# Mutating a minibinder against the ribosomal processing cysteine protease Prp

Target, Prp from Bacillota: MTRSKFFIRQGILVGFELRGHSGFGCFGRDIVCAAVSSAALMTANTITEIMGVPADIQEREGFLRVILTDSQANRCRDVLEGFRLHLAEMQKQYPHNIKVIYGGVTNA

Starting binder: SRRETRRRLMRWFLRELARDLEGFAEDLQRRLRNGDYGDDGEKAEMESAVRAALEVAANARAQLARD

Modelled complex:
């Protein structure tokens, strides 16, 4: 299962976080999770390469987090909303493989 | 830099892809060992899917090994 959290501040998307399974156990590693990772790559590349926005990106095995400032997020609102919609629609088709949640930015 | 970030993201994606396809193949291999398929046609399709998934995963891991 891929857990995706979209960070919202004052009604505006400011980033997202993907968490996969821990790498142990038999759940959460599948073709649907690979599709989510591909969409996330396209989104992050669009933000950084096409729009030239130096987003705060943290990546590791089973984890990706992209955080934007308010100004950056306002510039990137269409691509972020596009990604949110994409995953929300995938969740409808694959509710056991993808979970989409919304909340505020959580700093470690 | 943009190039460094793009490289980091591509490497992240390749790791996720390899892990996801290996896990998919592992699940199918378990089902094949247990006879969890309807007929010989489904068995052959599952075997073909395992080979394809592992080939894509191996290619991703080979890419990650190149610096």
């Amino acid at each position: 299962m891929t857990r995706s959290k979209f960070f919202i501040r004052q009604g505006i998307l400011v980033g997202f976080e993907l968490r996969g399974h821990s790498g142990f156990g038999c759940f959460g590693r599948d073709i649907v999770c690979a599709a989510v990772s591909s969409a996330a790559l396209m989104t992050a590349n669009t933000i950084t390469e096409i729009m030239g926005v130096p987003a705060d990106i943290q990546e590791r095995e089973g984890f990706l987090r992209v955080i934007l400032t308010d100004s950056q997020a306002n510039r990137c609102r269409d691509v972020l909303e596009g990604f949110r919609l994409h995953l929300a629609e995938m969740q409808k088709q694959y509710p056991h493989n993808i979970k989409v949640i919304y909340g505020g930015v959580t700093n470690a | 830099s943009r190039r460094e970030t793009r490289r980091r993201l591509m490497r992240w994606f390749l790791r996720e892809l390899a892990r996801d396809l290996e896990g998919f193949a592992e699940d199918l291999q378990r089902r094949l060992r247990n006879g969890d398929y309807g007929d010989d046609g489904e068995k052959a399709e599952m075997e073909s899917a395992v080979r394809a998934a592992l080939e894509v995963a191996a290619n991703a891991r080979a890419q990650l090994a190149r610096d």

All structures and binding outcomes here are predictions, with no experimental affinity data behind them.

## Round 1: R6H/L9M/F13Q

Say whether R6H/L9M/F13Q raises predicted binding over the parent, the best design so far.

Result: It doesn't; it lowers predicted binding sharply, and the starting design stays.

In the parent's first helix, Arg6 forms a salt bridge with target Glu49, Leu9 rests on target Ala44 and Ile57, and Phe13 covers target Ser37, Ser38 and Leu41. The variant cannot be placed reliably. Losing a positive charge and an aromatic ring could each contribute.

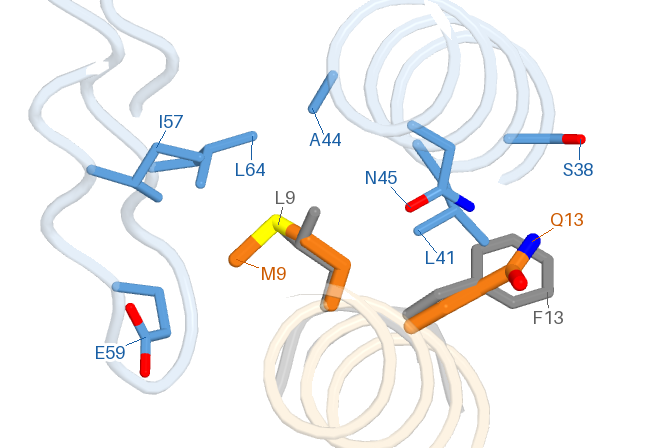
L9M and F13Q near target Ser38, Leu41, Ala44 and Ile57, with old side chains gray, new ones orange and target residues blue. Only one of the repeated predictions is pictured each time, with dashes for its possible hydrogen bonds; the text goes by what most predictions agree on, which may be fewer bonds.

## Round 2: D20S/Q29E/R51A

Is the D20S/Q29E/R51A variant predicted to bind less or more avidly than the parent?

Result: About equally avidly, by prediction. The parent stays.

Binder Asp20 touches target Cys33 and Ala34 and hydrogen-bonds to the Ala34 backbone. Ser20 still touches Ala34 but bonds to the backbone of target Gly28 and Asp30, apparently a fair exchange. Binder positions 29 and 51 make no lasting target contact in either design.

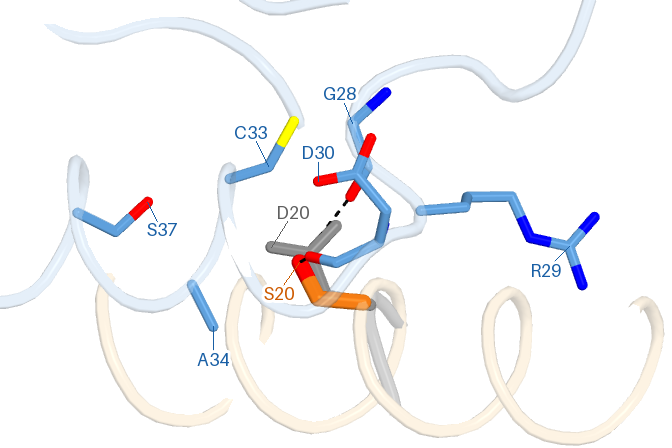
D20S near target Gly28, Asp30, Cys33 and Ala34.

## Round 3: F13Q/G23Q/E26D

Should F13Q/G23Q/E26D be considered a predicted downgrade from the parent?

Result: Yes, a large one, and it is dropped.

No dependable complex emerges. At binder position 13, a flexible polar amide replaces the ring lying against target Leu41, as in round 1. The variant also enlarges Gly23, which grazes target Arg29, and shortens Glu26, that arginine's salt-bridge partner, so the ring is only one suspect.

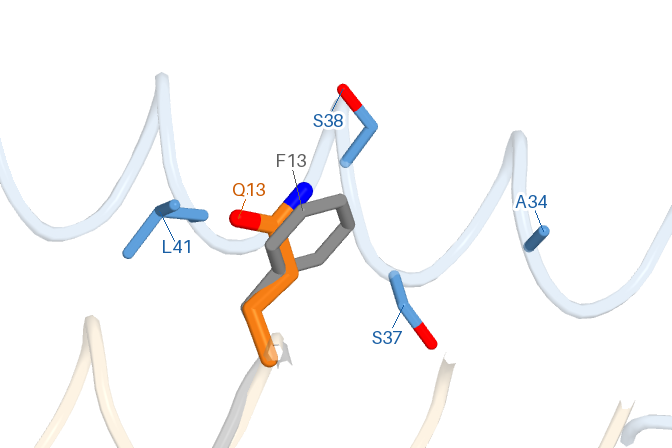
F13Q near target Ser37, Ser38 and Leu41.

## Round 4: L9A/D20N/F24Y/E26I

Is L9A/D20N/F24Y/E26I harmful or helpful to the modelled complex?

Result: Very harmful, and the parent stays.

The binder's placement becomes uncertain. Ala9 may be too short to fill the space against target Ala44 and Ile57, and Ile26 cannot pair with target Arg29. The binder also loses the charge of Asp20 and gains a hydroxyl on the ring that meets target Ile31. These effects cannot be separated.

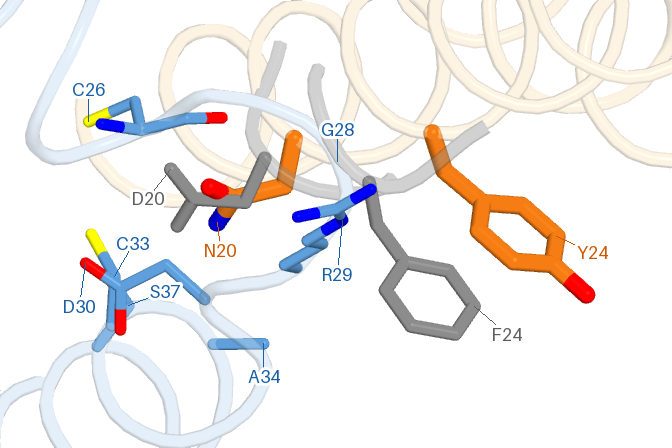
D20N and F24Y near target Arg29, Asp30, Cys33 and Ala34.

## Round 5: R2L/F13L/R19F

Does R2L/F13L/R19F leave the binder's predicted affinity intact?

Result: No, predicted affinity drops steeply. The parent stays.

Binder Arg2 lies against target Glu49, and Arg19 forms a salt bridge with target Glu61. Their replacements offer these acids no charge, while Leu13 is hydrophobic but lacks the flat face of phenylalanine. Any of these might explain why the variant finds no convincing position.

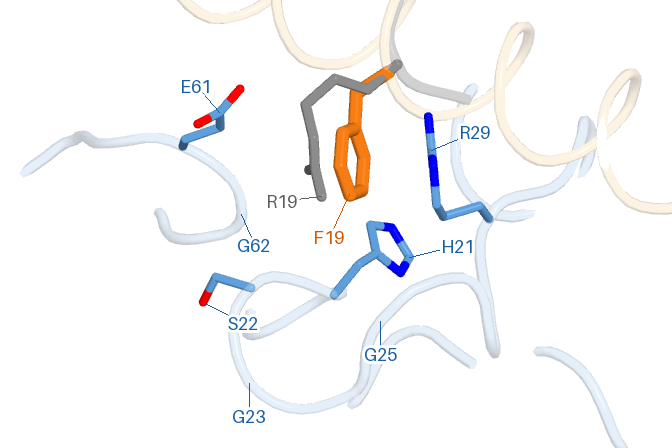
R19F near target His21, Arg29 and Glu61.

## Round 6: F13H/E16L/E26D

Say whether F13H/E16L/E26D raises predicted binding.

Result: It doesn't; predicted binding falls greatly, and the variant is dropped.

The docking is unreliable. Binder His13 is a smaller, more polar ring for the patch around target Leu41. Leu16 lacks the carboxylate of Glu16, which hydrogen-bonds to the backbone of target Gly62, and Asp26 has less reach toward target Arg29.

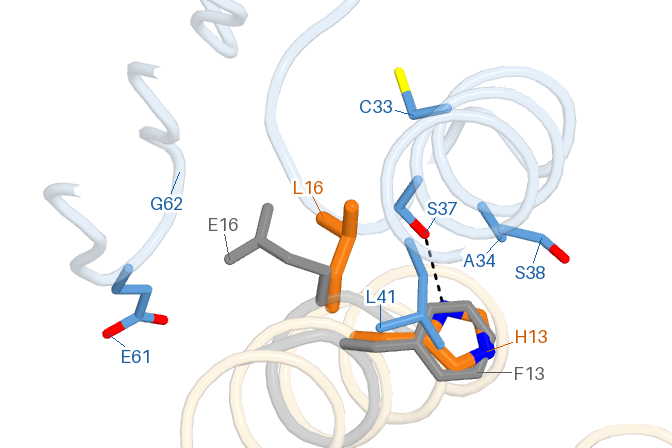
F13H and E16L near target Ser37, Ser38, Leu41 and Gly62.

## Round 7: R3S/R19Y/E22L

Is the R3S/R19Y/E22L variant predicted to bind less or more avidly than the parent?

Result: More avidly, by prediction. It becomes the parent.

Binder position 19 gives up its salt bridge with target Glu61, and the new tyrosine lies against target His21 and Arg29. Binder Glu16 gains a hydrogen bond to His21. Position 3 only brushes target Glu49 before and after, and position 22 has no persistent contact. The ring is a plausible contributor, though it is not tested alone.

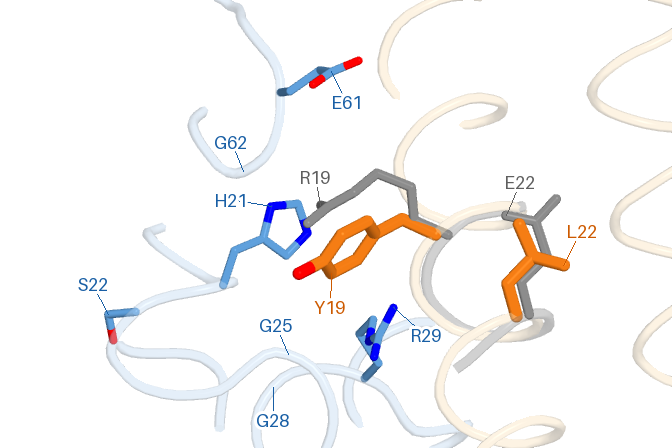
R19Y and E22L near target His21, Arg29 and Glu61.

## Round 8: Y19R/D20S/G23D

Should Y19R/D20S/G23D be considered a predicted downgrade from the parent?

Result: Yes, a downgrade. The round 7 design stays.

Binder Arg19 regains target Glu61 but gives up the ring's contacts. Ser20 touches target Asp30 in place of Arg29, Cys33 and Ala34, and loses the backbone hydrogen bond. Binder Asp23 forms a salt bridge with target Arg29 while Glu26 loses its own, so that pairing merely moves.

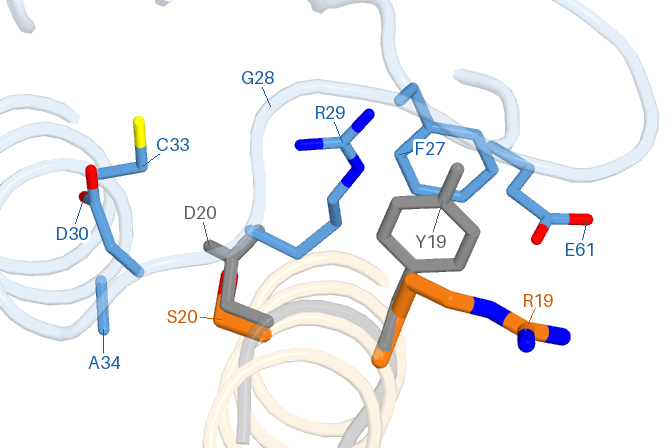
D20S and Y19R near target Arg29, Asp30, Ala34 and Glu61.

## Round 9: S3R/L9M/Y19N/D20N

Is S3R/L9M/Y19N/D20N harmful or helpful to the modelled complex?

Result: Harmful, and the parent stays.

Binder Met9 keeps leucine's contacts and also reaches target Leu64, while Arg3 has no stable partner. Asn19 trades the ring's contacts for a hydrogen bond to target Glu61, and Asn20 shifts its backbone bond from target Ala34 to Asp30. Binder Glu16 loses target His21, and Arg2 loses target Glu49. These scattered losses may outweigh the added contacts.

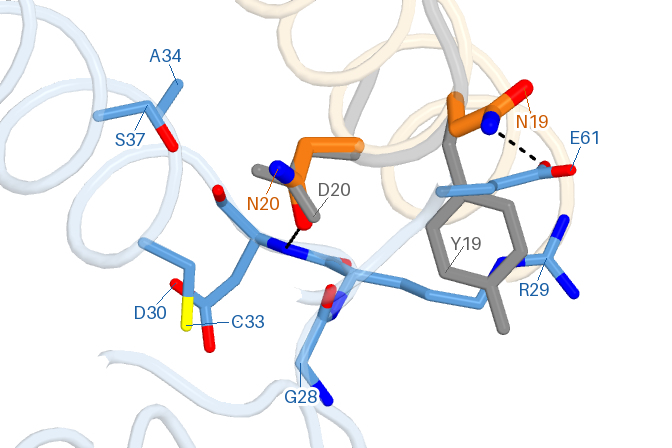
D20N and Y19N near target Asp30, Ala34 and Glu61.

## Round 10: R15M/Y19R/F24Y

Does R15M/Y19R/F24Y leave the binder's predicted affinity intact?

Result: Yes, predicted affinity is essentially intact. The parent stays.

Binder Arg19 swaps the tyrosine's contacts for the salt bridge with target Glu61. Tyr24 meets target Ile31 as phenylalanine does, and position 15 stays at the fringe of Glu61. Arginine and tyrosine both seem workable at 19, which suggests that round 8's decline involves positions 20 or 23.

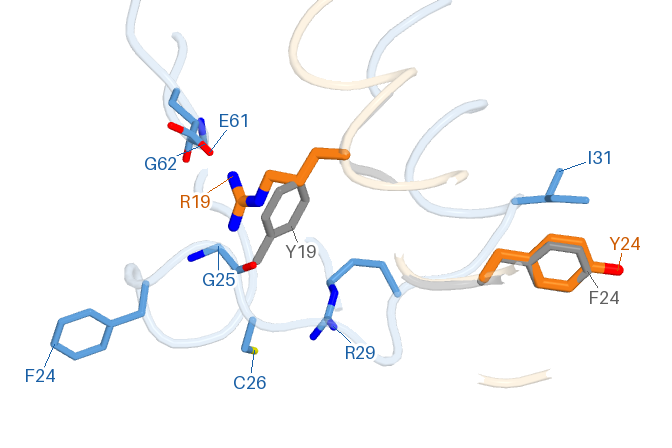
Y19R and F24Y near target Arg29, Ile31 and Glu61.

## Round 11: R8H/M10E/F13V/E26R

Say whether R8H/M10E/F13V/E26R raises predicted binding.

Result: It doesn't; it lowers predicted binding severely and is dropped.

Binder Arg8 forms a salt bridge with target Glu59 and a hydrogen bond to the backbone of target Ile57, a reach that histidine probably cannot match. Glu10 puts a charge near hydrophobic target Leu41, Val13 removes the ring there, and Arg26 may repel target Arg29. No trustworthy structure is available to distinguish these possibilities.

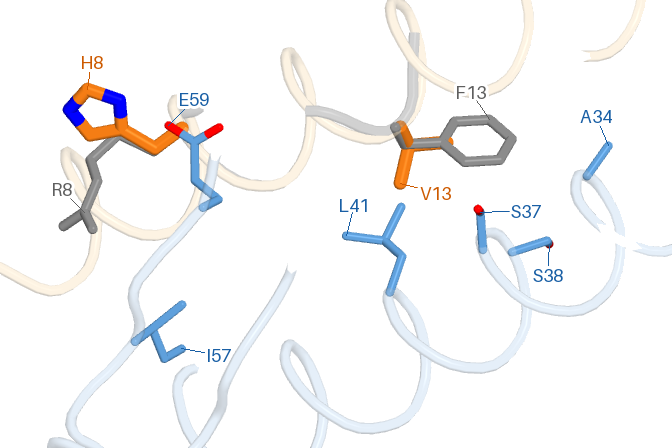
F13V and R8H near target Ser37, Leu41, Ile57 and Glu59.

## Round 12: F13Y/Y19R/F24V

Is the F13Y/Y19R/F24V variant predicted to bind less or more avidly than the parent?

Result: More avidly, by prediction. It becomes the parent.

Binder Tyr13 keeps the ring on target Ser37, Ser38 and Leu41, and the smaller Val24 touches target Asp30 as well as Ile31. Arg19 pairs with target Glu61 but sits close to the like-charged target Arg29. Binder Glu16 and Asp20 now form salt bridges with Arg29, which may offset that repulsion, and Leu22 meets target Cys26. Binder Glu26 lets go of Arg29, and Glu16 of target His21.

Since Y19R also appears in the neutral round 10, the gain more likely involves positions 13 or 24.

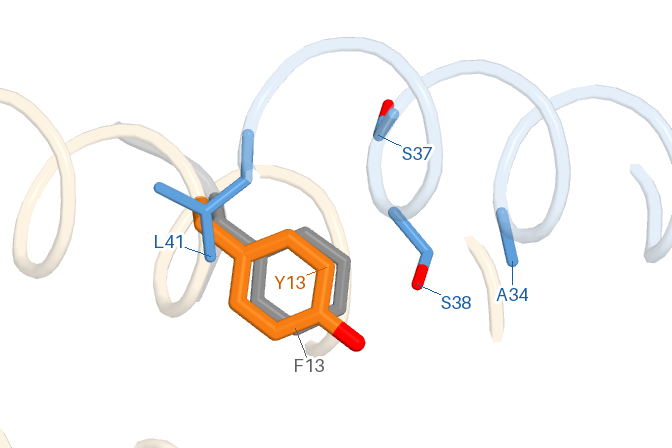
F13Y near target Ser37, Ser38 and Leu41.

## Round 13: R2N/W12R/V24Y

Should R2N/W12R/V24Y be considered a predicted downgrade from the parent?

Result: Yes, a major one. The round 12 design stays.

Binder Trp12 lies against target Ser37, Glu59 and Leu64 and hydrogen-bonds to the backbone of target Arg60 and Phe63. Arginine lacks that broad, rigid ring, a likely reason the complex becomes uncertain. However, the variant also shortens binder Arg2, which contacts target Thr48 and Glu49, and adds bulk at 24.

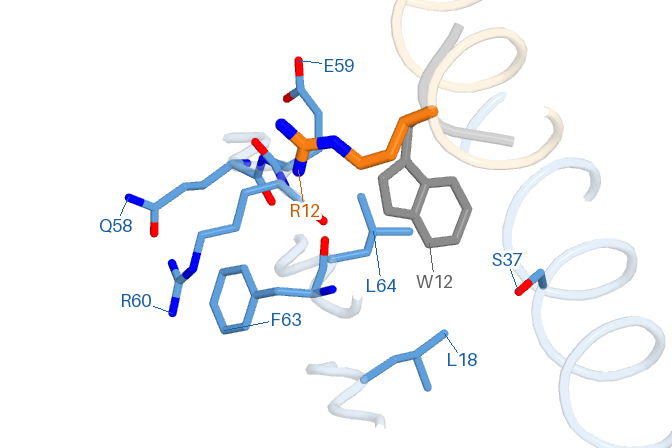
W12R, laid onto the parent's pose, near target Ser37, Glu59, Phe63 and Leu64.

## Round 14: M10I/R19M/D20L

Is M10I/R19M/D20L harmful or helpful to the modelled complex?

Result: Strongly harmful, and it is dropped.

The variant has no well-defined position. Binder Met19 cannot form a salt bridge with target Glu61, and Leu20 lacks the polar group that engages target Arg29 and the Ala34 backbone. Hydrophobic side chains may be a poor match for this pair of sites, although the branched Ile10 could also fit less well against target Leu41.

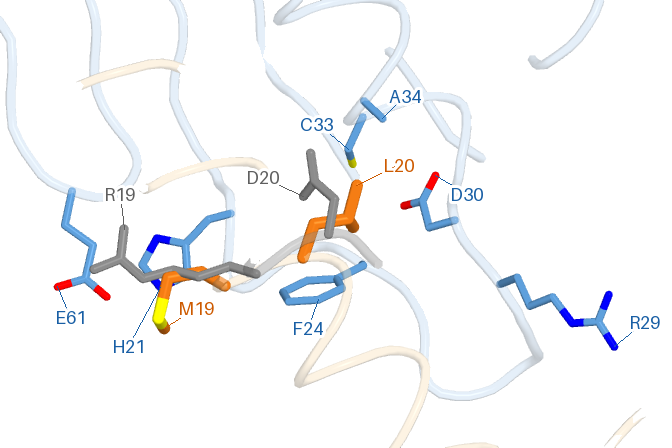
D20L and R19M near target Arg29, Ala34 and Glu61.

## Round 15: S3R/L17H/E26A/R31K

Does S3R/L17H/E26A/R31K leave the binder's predicted affinity intact?

Result: No, predicted affinity actually increases. This variant becomes the parent.

Binder His17 only skims target Ala34, as leucine does. Positions 3 and 26 lose faint contacts with target Glu49 and Cys26, respectively, and binder position 31 has no regular partner before or after. The contacts do not explain the gain. Alanine's preference for helices might help, but that is conjecture.

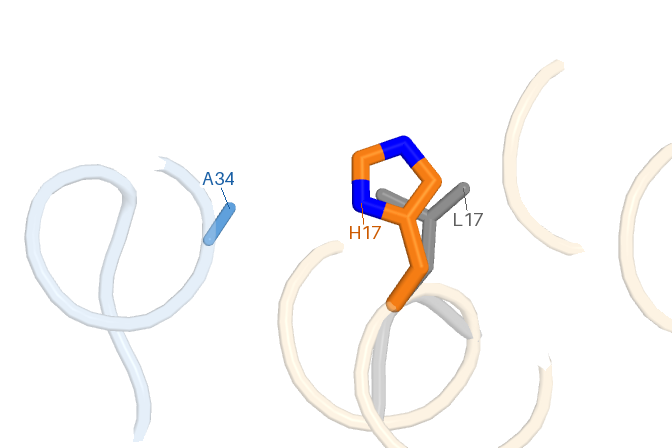
L17H near target Ala34.

## Round 16: W12R/Y13F/V24F/D27R

Say whether W12R/Y13F/V24F/D27R raises predicted binding.

Result: It doesn't; predicted binding is far weaker. The round 15 design stays.

As in round 13, a variant lacking binder Trp12 cannot be docked with confidence, perhaps because it forfeits the ring's fit against target Phe63 and Leu64. Binder Phe13 and Phe24 are compatible with a defined complex in the starting design, and Asp27 has no firm target contact, so W12R is the leading suspect.

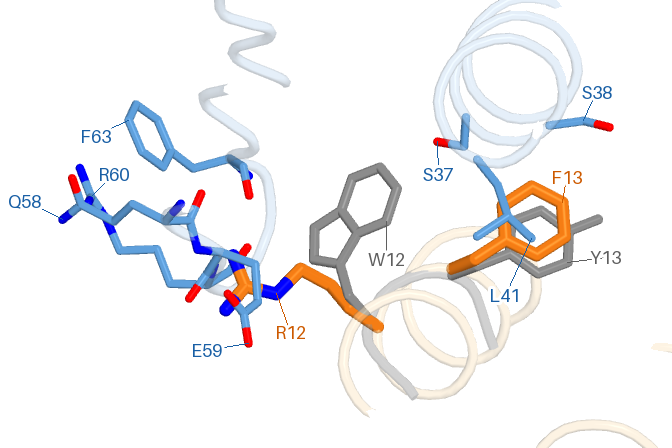
W12R and Y13F, laid onto the parent's pose, near target Ser37, Leu41, Glu59 and Phe63.

## Round 17: Y13G/E16D/R19Q

Is the Y13G/E16D/R19Q variant predicted to bind less or more avidly than the parent?

Result: Much less avidly, by prediction. It is dropped.

Binder Gly13 leaves target Ser37 and Ser38 and scarcely reaches Leu41. Binder Leu9 and Trp12 now touch Leu41, while Met10 loses it and Val24 loses target Ile31. Asp16 keeps the salt bridge with target Arg29 but bonds to Ser37 instead of Gly62. Gln19 hydrogen-bonds to target Arg29 and Glu61 without a salt bridge. The new contacts apparently cannot replace the missing ring, and glycine may also loosen the helix.

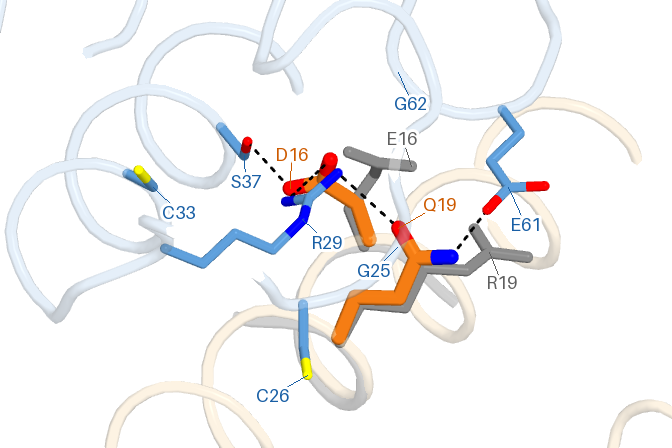
R19Q and E16D near target Arg29, Ser37, Glu61 and Gly62.

## Round 18: W12V/E16Q/D20A

Should W12V/E16Q/D20A be considered a predicted downgrade from the parent?

Result: Yes, a severe one. The parent stays.

Binder Val12 has neither tryptophan's surface nor its ring NH for hydrogen bonding to the target backbone. Gln16 and Ala20 remove the negative charges that pair with target Arg29. Either loss could account for the absence of a credible complex.

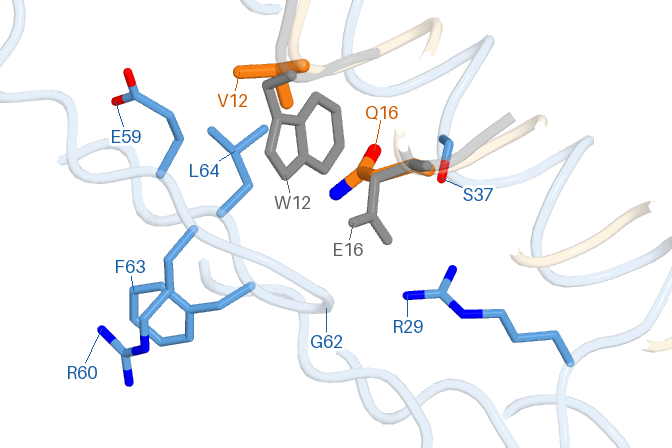
W12V and E16Q, laid onto the parent's pose, near target Arg29, Gly62, Phe63 and Leu64.

## Round 19: Y13F/V24F/A52E

Is Y13F/V24F/A52E harmful or helpful to the modelled complex?

Result: Very harmful, and the parent stays.

Binder Phe13 keeps tyrosine's contacts, while Phe24 retains target Ile31 but loses Asp30. Target Arg29 loses its salt bridge with binder Glu16 and its contact with binder Arg19. This partly undoes round 12 and supports a preference for Tyr13, Val24 or both. Yet Glu52, in the binder's second helix with no consistent target contact, could disturb the fold, so the cause remains open.

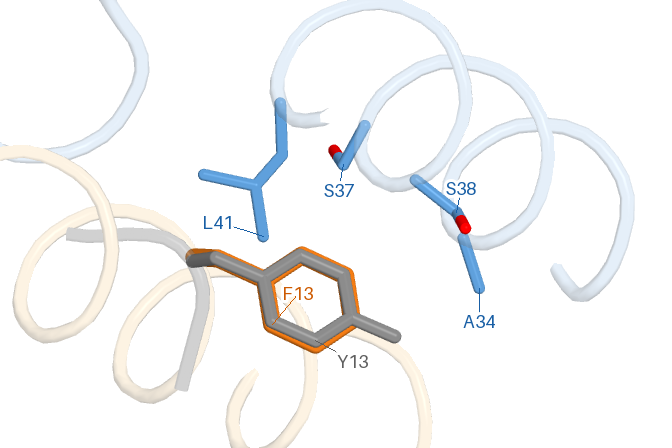
Y13F near target Ser37, Ser38 and Leu41.

## The final design

The best design comes from round 15: SRRETRRRLMRWYLREHARDLLGVAADLQRKLRNGDYGDDGEKAEMESAVRAALEVAANARAQLARD

It carries F13Y/L17H/E22L/F24V/E26A/R31K, with positions 3 and 19 back to their original arginines. Its interface is modelled with confidence, and its predicted binding is far better than the starting design's.

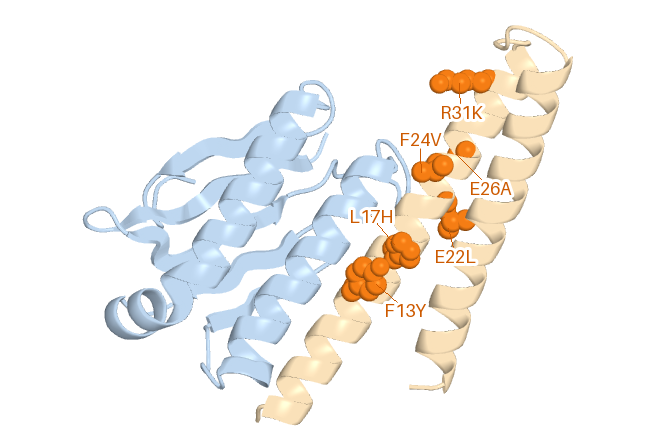
The final complex, with the target pale blue, the binder pale orange and the side chains that differ from the start as orange spheres.

## What this target wants from a binder

The predictions favor a single contacting helix centered on neighboring aromatic rings. Binder Trp12 lies against target Ser37, Glu59, Phe63 and Leu64 and hydrogen-bonds to the backbone. Tyrosine, or at least phenylalanine, at 13 covers target Ser37, Ser38 and Leu41. Hydrophobic binder Leu9 and Met10 extend this core over target Ala44, Ile57 and Leu41.

Around the core, they favor complementary charges: binder Arg8 for target Glu59, Arg19 for target Glu61, and Glu16 and Asp20 for target Arg29 and nearby backbone groups. Tyrosine at 19 and serine at 20 are workable in some settings. At one end, binder Arg2 and Arg6 rest against target Glu49; at the other, Leu22 meets target Cys26 and a compact Val24 meets target Asp30 and Ile31.

The predictions argue against replacing Trp12, putting anything other than tyrosine or phenylalanine at 13, or making 16 or 20 nonpolar. Every variant with such a change fares far worse, though always alongside other mutations, so these preferences are inferences from combinations.